Researcher: An aspartate follows a histidine and a proline in a loop of our target, a bacterial HicA family toxin from a type II toxin-antitoxin system. An antibody Fv is modelled against that loop.

The target sequence is: MPKDFYPELSRLLREAGWGPVSGGKGSHEKWRHPDQAHALLVPRSKSRHTANGILKQAGLPKTF

The starting Fv, numbered sequentially along each chain, is: VH: QVQLVQSGAEVKKPGSSVKVSCKASGGTFSIRFISWVRQAPGQGLEYLGWILPGDDFTKYNEKFKGRVTITADKSTSTAYMELSSLRSEDTAVYYCARSDSDEYYGKGLVYWGQGTMVTVSS VL: DVVMTQSPLSLPVTLGQPASISCRSSQSALMRNGDTQLYWFQQRPGQSPRRLIYKASNRDSGVPDRFSGSGSGTDFTLKISRVEAEDVGVYYCMQSRGGLRTFGQGTKLEIK

A model of the two together, with the target as the first chain:
């Protein structure tokens, strides 16, 4: 069982056109997409629930 | 008020490369996506790719895989598109285009450069 | 890849009459946040493209109200209620899901 969902989450976000940008806060990264007005605040997540929540915010299917 | 000013027309031989510049003014350069689009004579618009300059965050149209490189120089507020291994089919007007300055309303291709004609001929 | 198909490709119109341009996307342009990533552009002869409509139905600033966009999912329409001489040019639809942008073939509008 993977203990860290961040690597696969990052891969899925990048495939969909998201990428990390400057301006994150604390343990959270800021991610941007050229066609989305909203940024994502991506924590280093160890939980399936949090990773799926980020995918939802990105407009992507639940994967985990 | 965003302005995008592109470099002048170029005539190139097949097999060579071309690098088109796009100098942006208005708004913060590093946080706004810049896109490249081309148009062959009498043809439609074709998307090449984009960059977010502050993070060198790029994505390319797979049709141009390995031939297109998009870069940015933050110190001069200038984006570049380089196309290598040129063919006659690459003869086109090349445009840069930029998103709106507002992060909540940031949508691509609002502001367009004047276009740069690249002619590939022997 | 998402394929955008426009019809007609050539559209001769009598001055003052309505015009309608169709655009079909091979995949839905609807995002899970409810936004539709479908855009319309006008390119007048010898000019850079100009965005007219964003998110299927919203006119950009300075675009005359005779232009309207509609549709959902995969089928979209640009309408011009009364064509004027300055409307001559080529009209493109575009989708932008996933950051990869795909244009339709273009519709050339001419006054007949």
């Amino acid at each position: 069982m993977p203990k860290d969902f961040y690597p696969e989450l990052s891969r899925l976000l990048r495939e969909a056109g998201w990428g990390p940008v400057s301006g994150g806060k604390g343990s959270h990264e800021k991610w941007r997409h050229p066609d989305q007005a909203h940024a994502l605040l991506v924590p280093r997540s160890k939980s399936r629930h949090t990773a799926n929540g980020i995918l939802k915010q990105a407009g992507l299917p639940k994967t985990f | 008020q965003v302005q995008l000013v592109q470099s002048g027309a170029e005539v190139k031989k097949p097999g060579s490369s071309v690098k088109v510049s796009c100098k942006a003014s208005g708004g913060t350069f590093s946080i706004r996506f810049i896109s490249w689009v081309r148009q062959a004579p009498g043809q439609g618009l074709e998307y090449l790719g984009w960059i977010l300059p502050g993070d060198d965050f790029t994505k390319y149209n797979e049709k141009f895989k390995g031939r297109v490189t998009i870069t940015a120089d933050k110190s001069t507020s200038t984006a570049y598109m380089e196309l290598s291994s040129l063919r006659s089919e690459d003869t086109a007007v090349y445009y840069c285009a930029r998103s709106d300055s507002d992060e909540y309303y940031g949508k691509g291709l609002v502001y367009w450069g004047q276009g740069t004609m690249v002619t590939v001929s022997s | 890849d998402v394929v955008m198909t426009q019809s007609p490709l050539s559209l001769p119109v009598t001055l003052g009459q309505p015009a309608s341009i169709s655009c079909r996307s091979s995949q839905s342009a609807l995002m899970r946040n409810g936004d539709t990533q479908l855009y319309w552009f006008q390119q007048r002869p010898g000019q850079s493209p100009r965005r007219l409509i964003y998110k299927a139905s919203n006119r950009d600033s300075g675009v005359p109200d005779r232009f309207s966009g509609s549709g959902s999912g995969t089928d979209f329409t640009l309408k011009i209620s009364r064509v004027e001489a300055e409307d001559v040019g080529v009209y493109y639809c575009m989708q932008s899901r996933g950051g990869l942008r795909t244009f339709g073939q273009g519709t050339k509008l001419e006054i007949k």

Modeller: Every structure and binding outcome here is computed, not measured. Initially, target Asp35 meets light-chain Ser96 and Arg101, while heavy-chain Phe33 and Trp50 rest against target Pro34.

Researcher: Do light-chain Asn33→Glu and Arg101→Tyr reduce the binder's affinity?

Modeller: Yes, predicted affinity falls sharply. Asn33 originally hydrogen-bonds to target Gln36, and Arg101 forms a salt bridge with target Asp35. The new complex is too uncertain to inspect, but removing a positive charge and adding a negative one near an aspartate is plausibly costly. The start remains the working design.

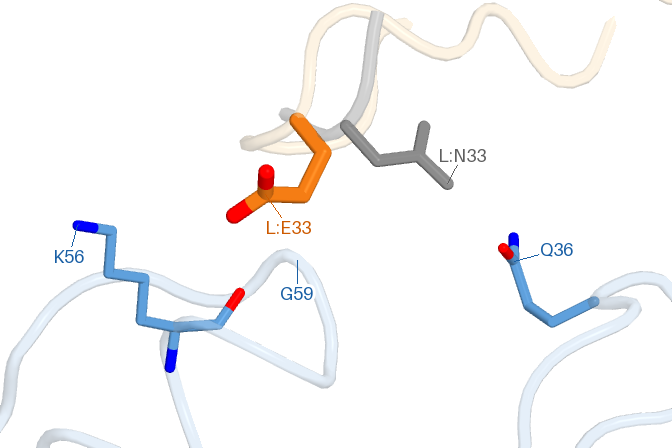
Light-chain Asn33→Glu near target Gln36, Lys56 and Gly59, with the old side chain gray, the new orange and target residues blue. Dashes in these pictures mark polar contacts in a single prediction; a bond that most other predictions lack is treated as absent in the text.

Researcher: Were the binder to carry heavy-chain Phe33→Tyr and light-chain Arg32→Gly, how would it fare?

Modeller: Likely worse than the working design, with no reliable placement. Glycine lacks the side chain that Arg32 lays along target Gly59, Leu60 and Pro61, while tyrosine adds a hydroxyl to the ring facing target His33 and Pro34. Either could matter.

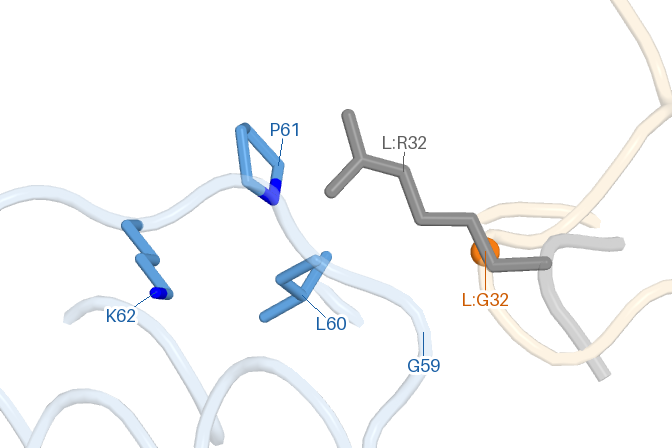
Light-chain Arg32→Gly beside target Gly59 through Lys62.

Researcher: Should heavy-chain Gly108→Val with light-chain Met31→Arg count as a gain in binding?

Modeller: Yes, it gains predicted binding and becomes the working design. Gly108 only grazes target Pro34, whereas valine packs against target Asp35, perhaps filling spare space. Met31 brushes target Gln36, and its replacement finds no lasting partner. The heavy-chain Ile31 backbone also gains a hydrogen bond to target Arg32, so the credit is uncertain.

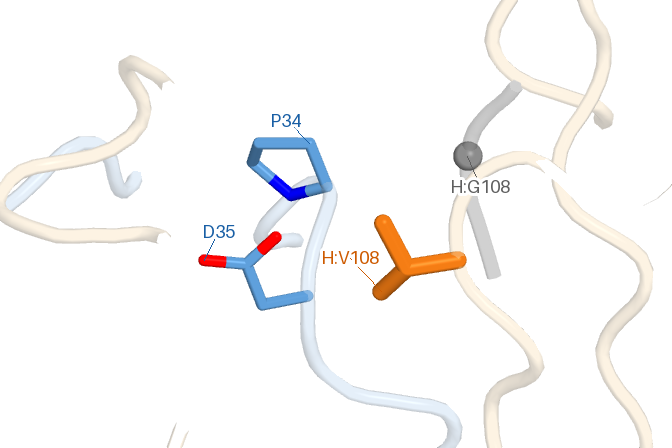
Heavy-chain Gly108→Val beside target Pro34 and Asp35.

Researcher: Is it true that heavy-chain Phe33→Asn and light-chain Gly98→Phe leave binding unaffected?

Modeller: No, predicted binding drops steeply, and the pose is unclear. Small, polar asparagine probably cannot reproduce the ring's packing against target Arg32, His33 and Pro34. Phenylalanine may also crowd target Glu15 through Gly17, which Gly98 skims.

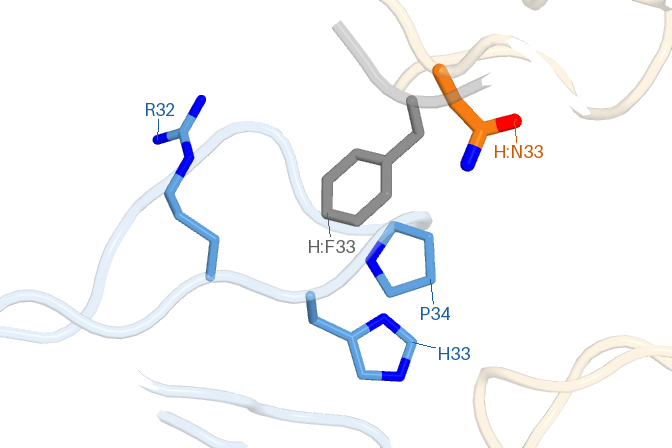
Heavy-chain Phe33→Asn beside target Arg32, His33 and Pro34.

Researcher: True or false: light-chain Arg97→Ser and Gly98→Val change binding very little.

Modeller: False; modelled binding deteriorates greatly. Position 97 has no stable contact before or after, and valine loses glycine's faint touch on target Glu15 through Gly17. Contacts even appear elsewhere, so they do not explain the loss.

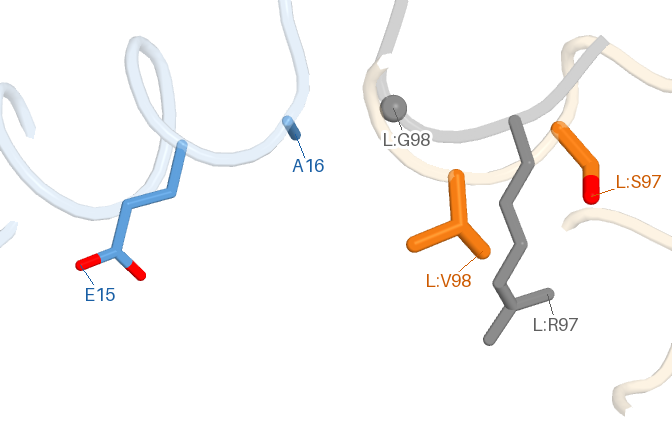
Light-chain Arg97→Ser and Gly98→Val near target Glu15 and Ala16.

Researcher: Do light-chain Arg32→Phe and Gly98→Asn reduce affinity?

Modeller: No, they raise predicted affinity, and both enter the working design. Phenylalanine keeps arginine's packing against target Leu60 and Pro61, nonpolar partners suited to a ring. It gives up target Lys62 and trades a hydrogen bond to Leu60 for a backbone-to-backbone one with Gly59. Asn98 settles against target Ala16, and heavy-chain Lys59 bonds to the target Glu15 backbone. Either replacement may be responsible.

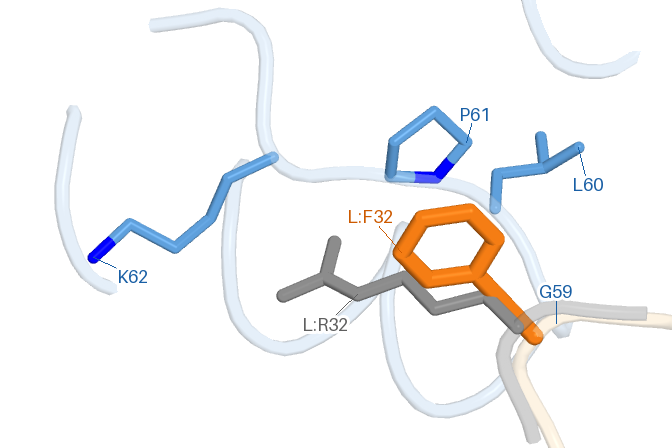
Light-chain Arg32→Phe beside target Gly59 through Lys62.

Researcher: How would the binder fare with heavy-chain Asp55→Glu and light-chain Arg31→Tyr?

Modeller: Likely on par, so the working design stands. Glutamate preserves the charge and the contacts with target Val21 and the Ser22 backbone, adding packing and another hydrogen bond at Ser22. Tyrosine, unlike arginine, bonds to target Asp35 and leans on Gly59. These extra contacts bring no evident benefit.

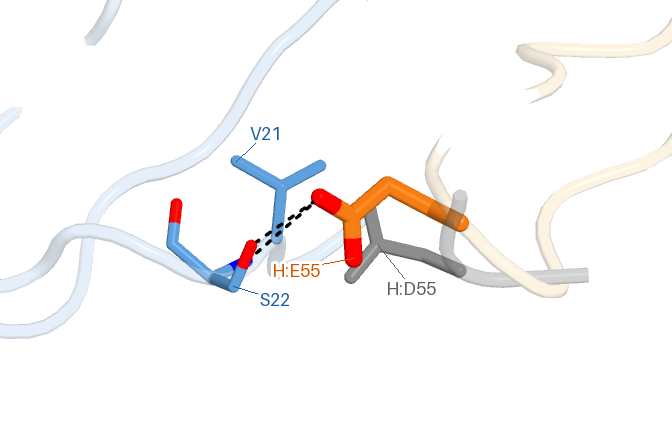
Heavy-chain Asp55→Glu beside target Val21 and Ser22.

Researcher: Is heavy-chain Phe33→Met with Lys59→Arg a gain-of-binding design?

Modeller: No, it loses much predicted binding and has no dependable pose. Flexible methionine may cover target Arg32 through Pro34 less well than a flat ring, and arginine may not reproduce lysine's hydrogen bond to the target Glu15 backbone.

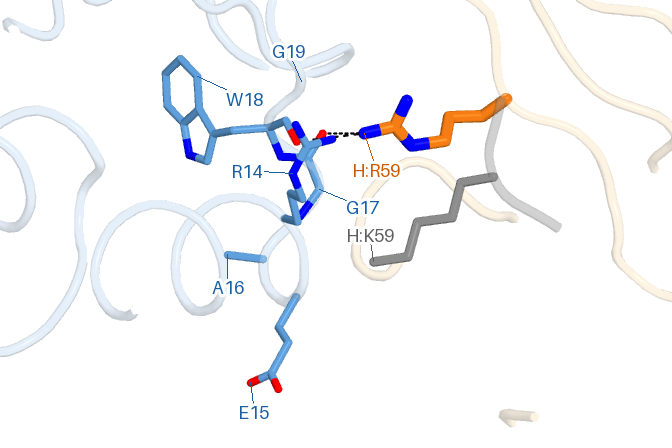
Heavy-chain Lys59→Arg near target Arg14 through Gly19.

Researcher: Would light-chain Asn98→Pro and Gly99→Thr leave binding unaffected?

Modeller: No, binding is expected to drop sharply, though the new geometry is unresolved. Proline constrains the backbone where Asn98 meets target Ala16. Threonine adds bulk where Gly99 lightly touches target Ala16 and His33 through Asp35, possibly leaving too little room.

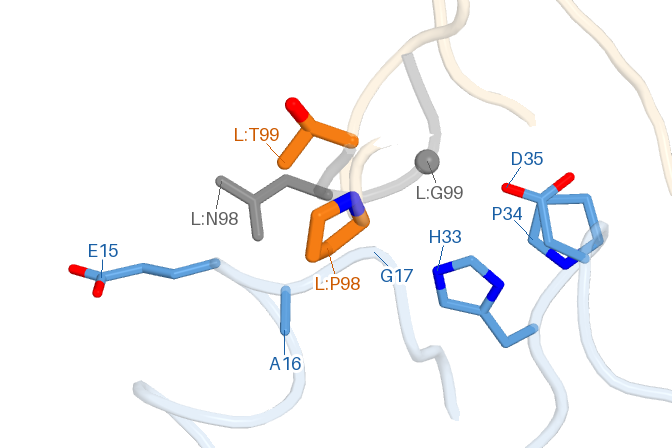
Light-chain Asn98→Pro and Gly99→Thr near target Ala16, His33, Pro34 and Asp35.

Researcher: True or false: heavy-chain Trp50→Val and light-chain Phe32→Tyr make little difference.

Modeller: False; computed binding is far weaker. Valine scarcely reaches target Pro34, which tryptophan packs against. Tyrosine retains target Leu60 and Pro61 but loses the Gly59 backbone bond. Heavy-chain Asp55 exchanges its bond to target Ser22 for salt bridges with target Lys30 and Arg32, suggesting a shifted interface.

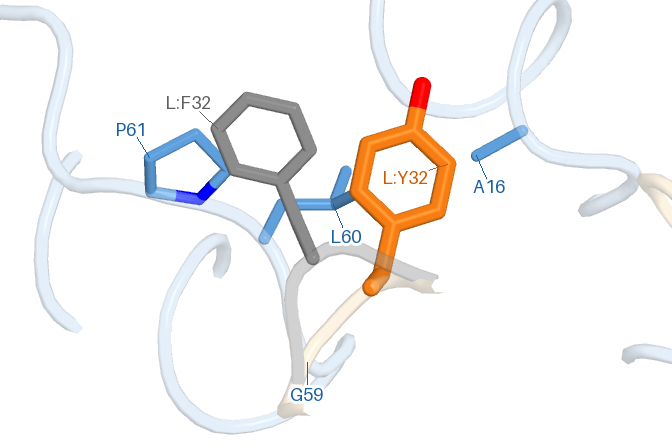
Light-chain Phe32→Tyr near target Gly59, Leu60 and Pro61, with the old binder laid onto the new pose.

Researcher: Do heavy-chain Trp50→Val and Phe57→Trp reduce affinity?

Modeller: Yes, the predicted reduction is large. Valine does contact target Pro34 here, and the bigger ring at 57 leaves target Trp18 for Pro34 while keeping Gly19. Heavy-chain contacts from Ile31 to target Arg32 and from Tyr105 to target Ala37 disappear. Both Val50 designs suffer, suggesting that Trp50's broad ring matters, although neither isolates it.

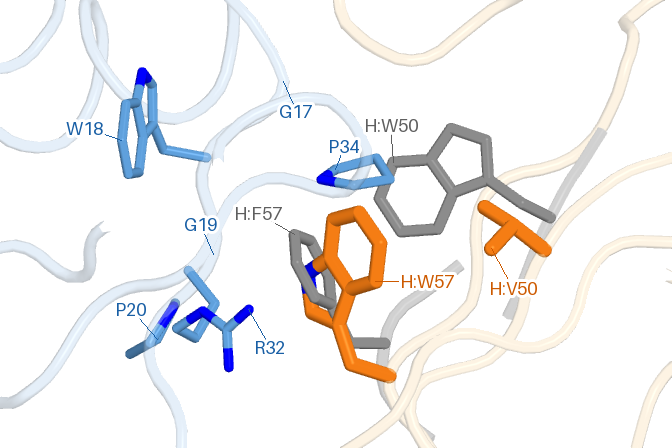
Heavy-chain Trp50→Val and Phe57→Trp near target Trp18, Gly19 and Pro34.

Researcher: Were the binder to carry heavy-chain Asp55→Lys and light-chain Asp35→Asn, how would it compare?

Modeller: Likely far worse than the working design. Lysine keeps target Val21 and reaches Pro20 but loses the Ser22 backbone bond. Light-chain position 35 only brushes target Gln36 either way. Charge reversal at 55 may be unfavorable with target Arg14, Lys30 and Arg32 in the vicinity.

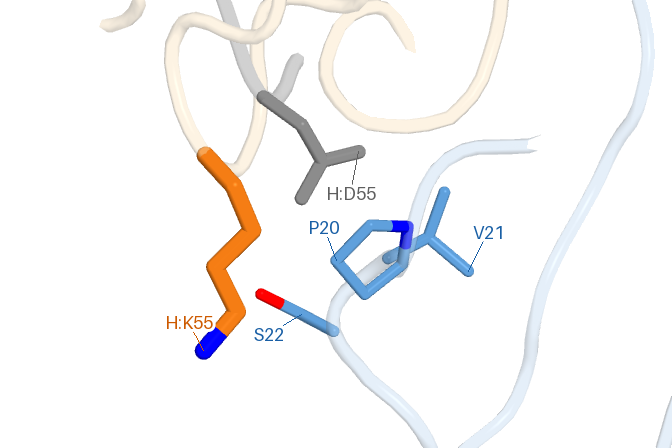
Heavy-chain Asp55→Lys beside target Pro20, Val21 and Ser22.

Researcher: Should heavy-chain Ser101→Phe with light-chain Phe32→Ser be considered a gain?

Modeller: No, the prediction is neutral, and neither is kept. Position 101 goes from grazing target Arg32 and Ala37 to packing against Gln36 and Ala37, while heavy-chain Tyr105 loses that alanine. Ser32 gives up target Pro61 but hydrogen-bonds to the Gly59 and Leu60 backbone. Gains and losses may cancel.

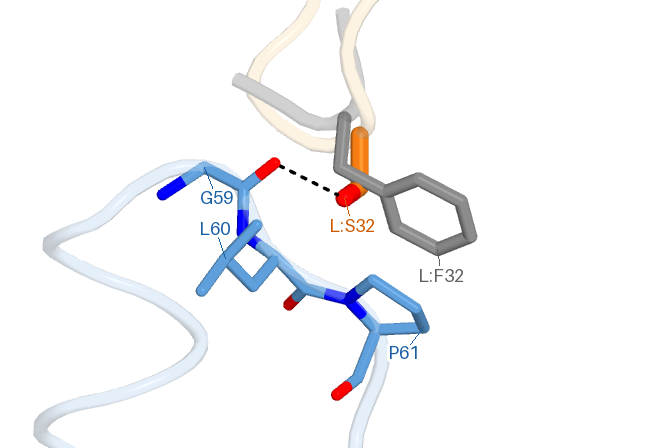
Light-chain Phe32→Ser beside target Gly59, Leu60 and Pro61.

Researcher: Is it true that heavy-chain Phe33→Met and Tyr105→Pro leave binding as it is?

Modeller: No, predicted binding falls a long way, without a trustworthy pose. The design removes the rings lying against target Arg32 through Pro34 and against Ala37, and proline may also distort its own loop.

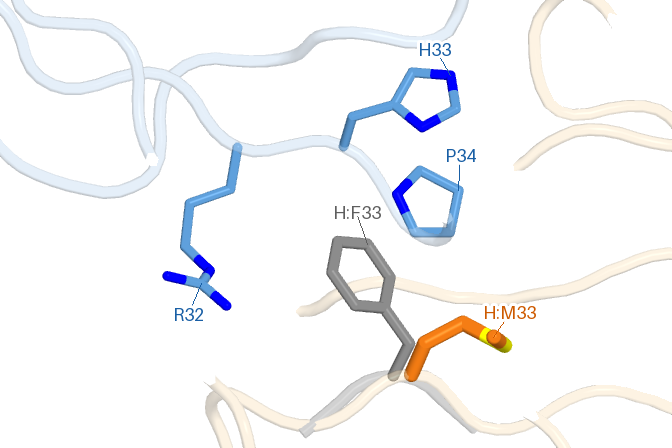
Heavy-chain Phe33→Met beside target Arg32, His33 and Pro34.

Researcher: True or false: heavy-chain Asp55→Tyr and light-chain Ser96→Ile hardly change binding.

Modeller: False; modelled binding deteriorates severely, and the new contacts cannot be assigned. Isoleucine has no hydroxyl to take over serine's hydrogen bond with target Asp35, and tyrosine replaces a small acid beside target Val21 and Ser22. Both could contribute.

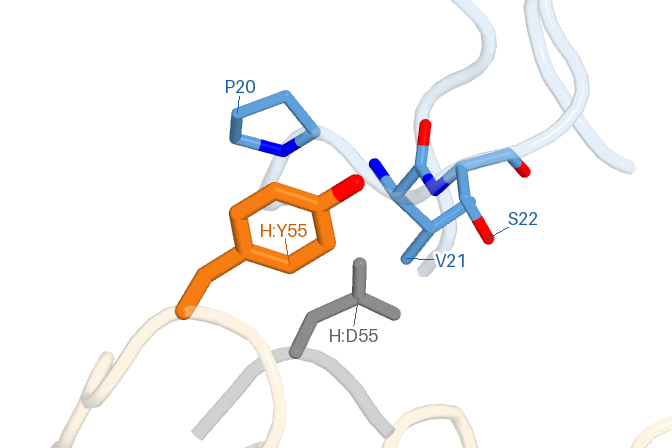
Heavy-chain Asp55→Tyr beside target Pro20, Val21 and Ser22.

Researcher: Do light-chain Phe32→Val and Arg101→Tyr reduce affinity?

Modeller: Yes, predicted affinity declines. Valine still meets target Leu60 and Pro61, without the Gly59 bond. Tyrosine only skims target Pro34 and Asp35, where arginine supplies a hydrogen bond and a salt bridge. Losing that charge pair is a plausible cause.

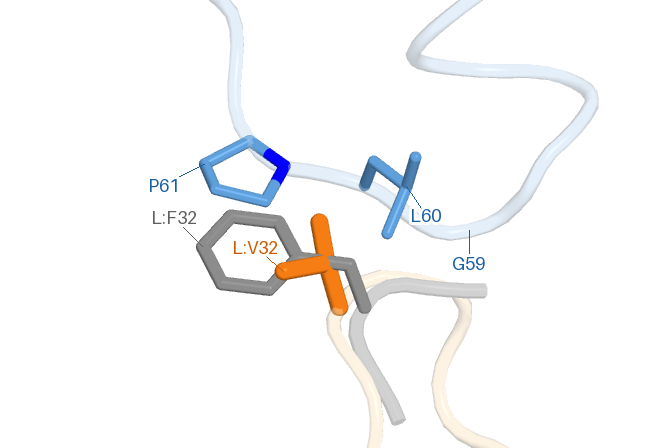
Light-chain Phe32→Val beside target Gly59, Leu60 and Pro61.

Researcher: How would the binder fare carrying heavy-chain Tyr105→Val and light-chain Gly99→Gln?

Modeller: Likely much worse, with its position on the target uncertain. Valine may be too short to reach target Ala37 as tyrosine does, and glutamine may not fit glycine's space beside target His33 through Asp35.

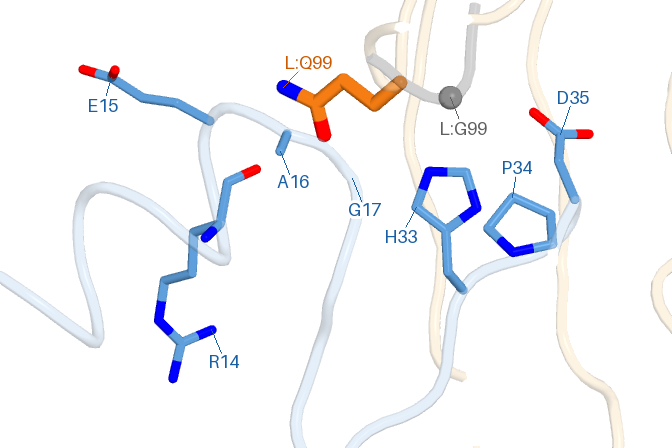
Light-chain Gly99→Gln near target Ala16, His33, Pro34 and Asp35.

Researcher: Should heavy-chain Lys107→Thr with Leu109→Lys count as a gain in binding?

Modeller: Yes, predicted binding improves, and both join the working design. Neither old residue holds the target; Thr107 just grazes target Ala37, and Lys109 has no consistent partner. Elsewhere, heavy-chain Ile31, Trp50 and Leu52 gain packing against target Val21, Gly17 and Gly19, respectively. Ile31 loses its bond to target Arg32, and heavy-chain Asp55 leaves target Val21 and Ser22. The benefit may be indirect, through loop shape.

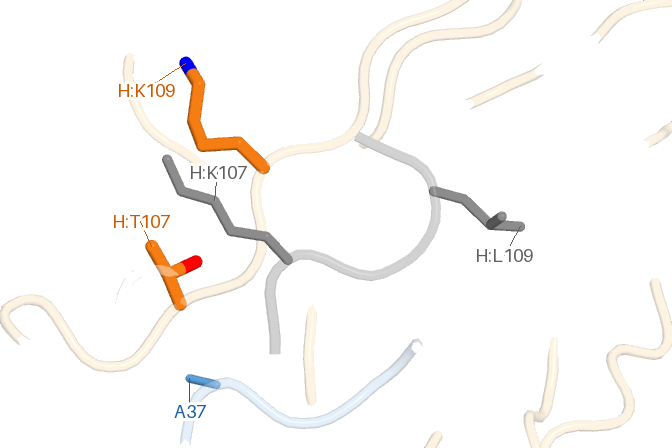
Heavy-chain Lys107→Thr and Leu109→Lys with target Ala37, the old binder laid onto the new pose.

Researcher: Which design is best overall?

Modeller: The one with heavy-chain Lys107→Thr, Gly108→Val and Leu109→Lys, plus light-chain Met31→Arg, Arg32→Phe and Gly98→Asn. It is predicted to bind far better than the start, with moderate confidence in its interface.

Its sequence is: VH: QVQLVQSGAEVKKPGSSVKVSCKASGGTFSIRFISWVRQAPGQGLEYLGWILPGDDFTKYNEKFKGRVTITADKSTSTAYMELSSLRSEDTAVYYCARSDSDEYYGTVKVYWGQGTMVTVSS VL: DVVMTQSPLSLPVTLGQPASISCRSSQSALRFNGDTQLYWFQQRPGQSPRRLIYKASNRDSGVPDRFSGSGSGTDFTLKISRVEAEDVGVYYCMQSRNGLRTFGQGTKLEIK

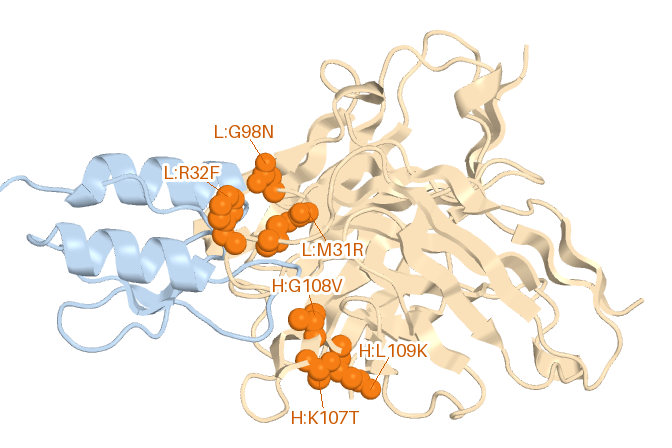
The final complex, with the target pale blue, the binder pale orange and side chains that differ from the start as orange spheres.

Researcher: What does this target want from a binder?

Modeller: The predictions favor a positive charge and a small hydrogen-bond donor at target Asp35, supplied by light-chain Arg101 and Ser96. They favor aromatic heavy-chain Phe33 and Trp50 around target Pro34, with Phe57 along target Gly17 through Gly19. An acid suits heavy-chain 55, which finally pairs with target Arg14, while heavy-chain Glu103 pairs with target Lys30.

Compact packing appears useful from heavy-chain Val108 at target Gln36 and Ala37, and from light-chain Asn98 at target Ala16. Light-chain 32 seems more permissive, with phenylalanine or serine combining packing at target Leu60 with hydrogen bonding to the nearby backbone.

Because the replacements come in pairs, individual preferences remain inferences. Still, the predictions argue against replacing heavy-chain Phe33 or Trp50, removing the acid at heavy-chain 55, enlarging light-chain Gly99, or depriving target Asp35 of its polar partners.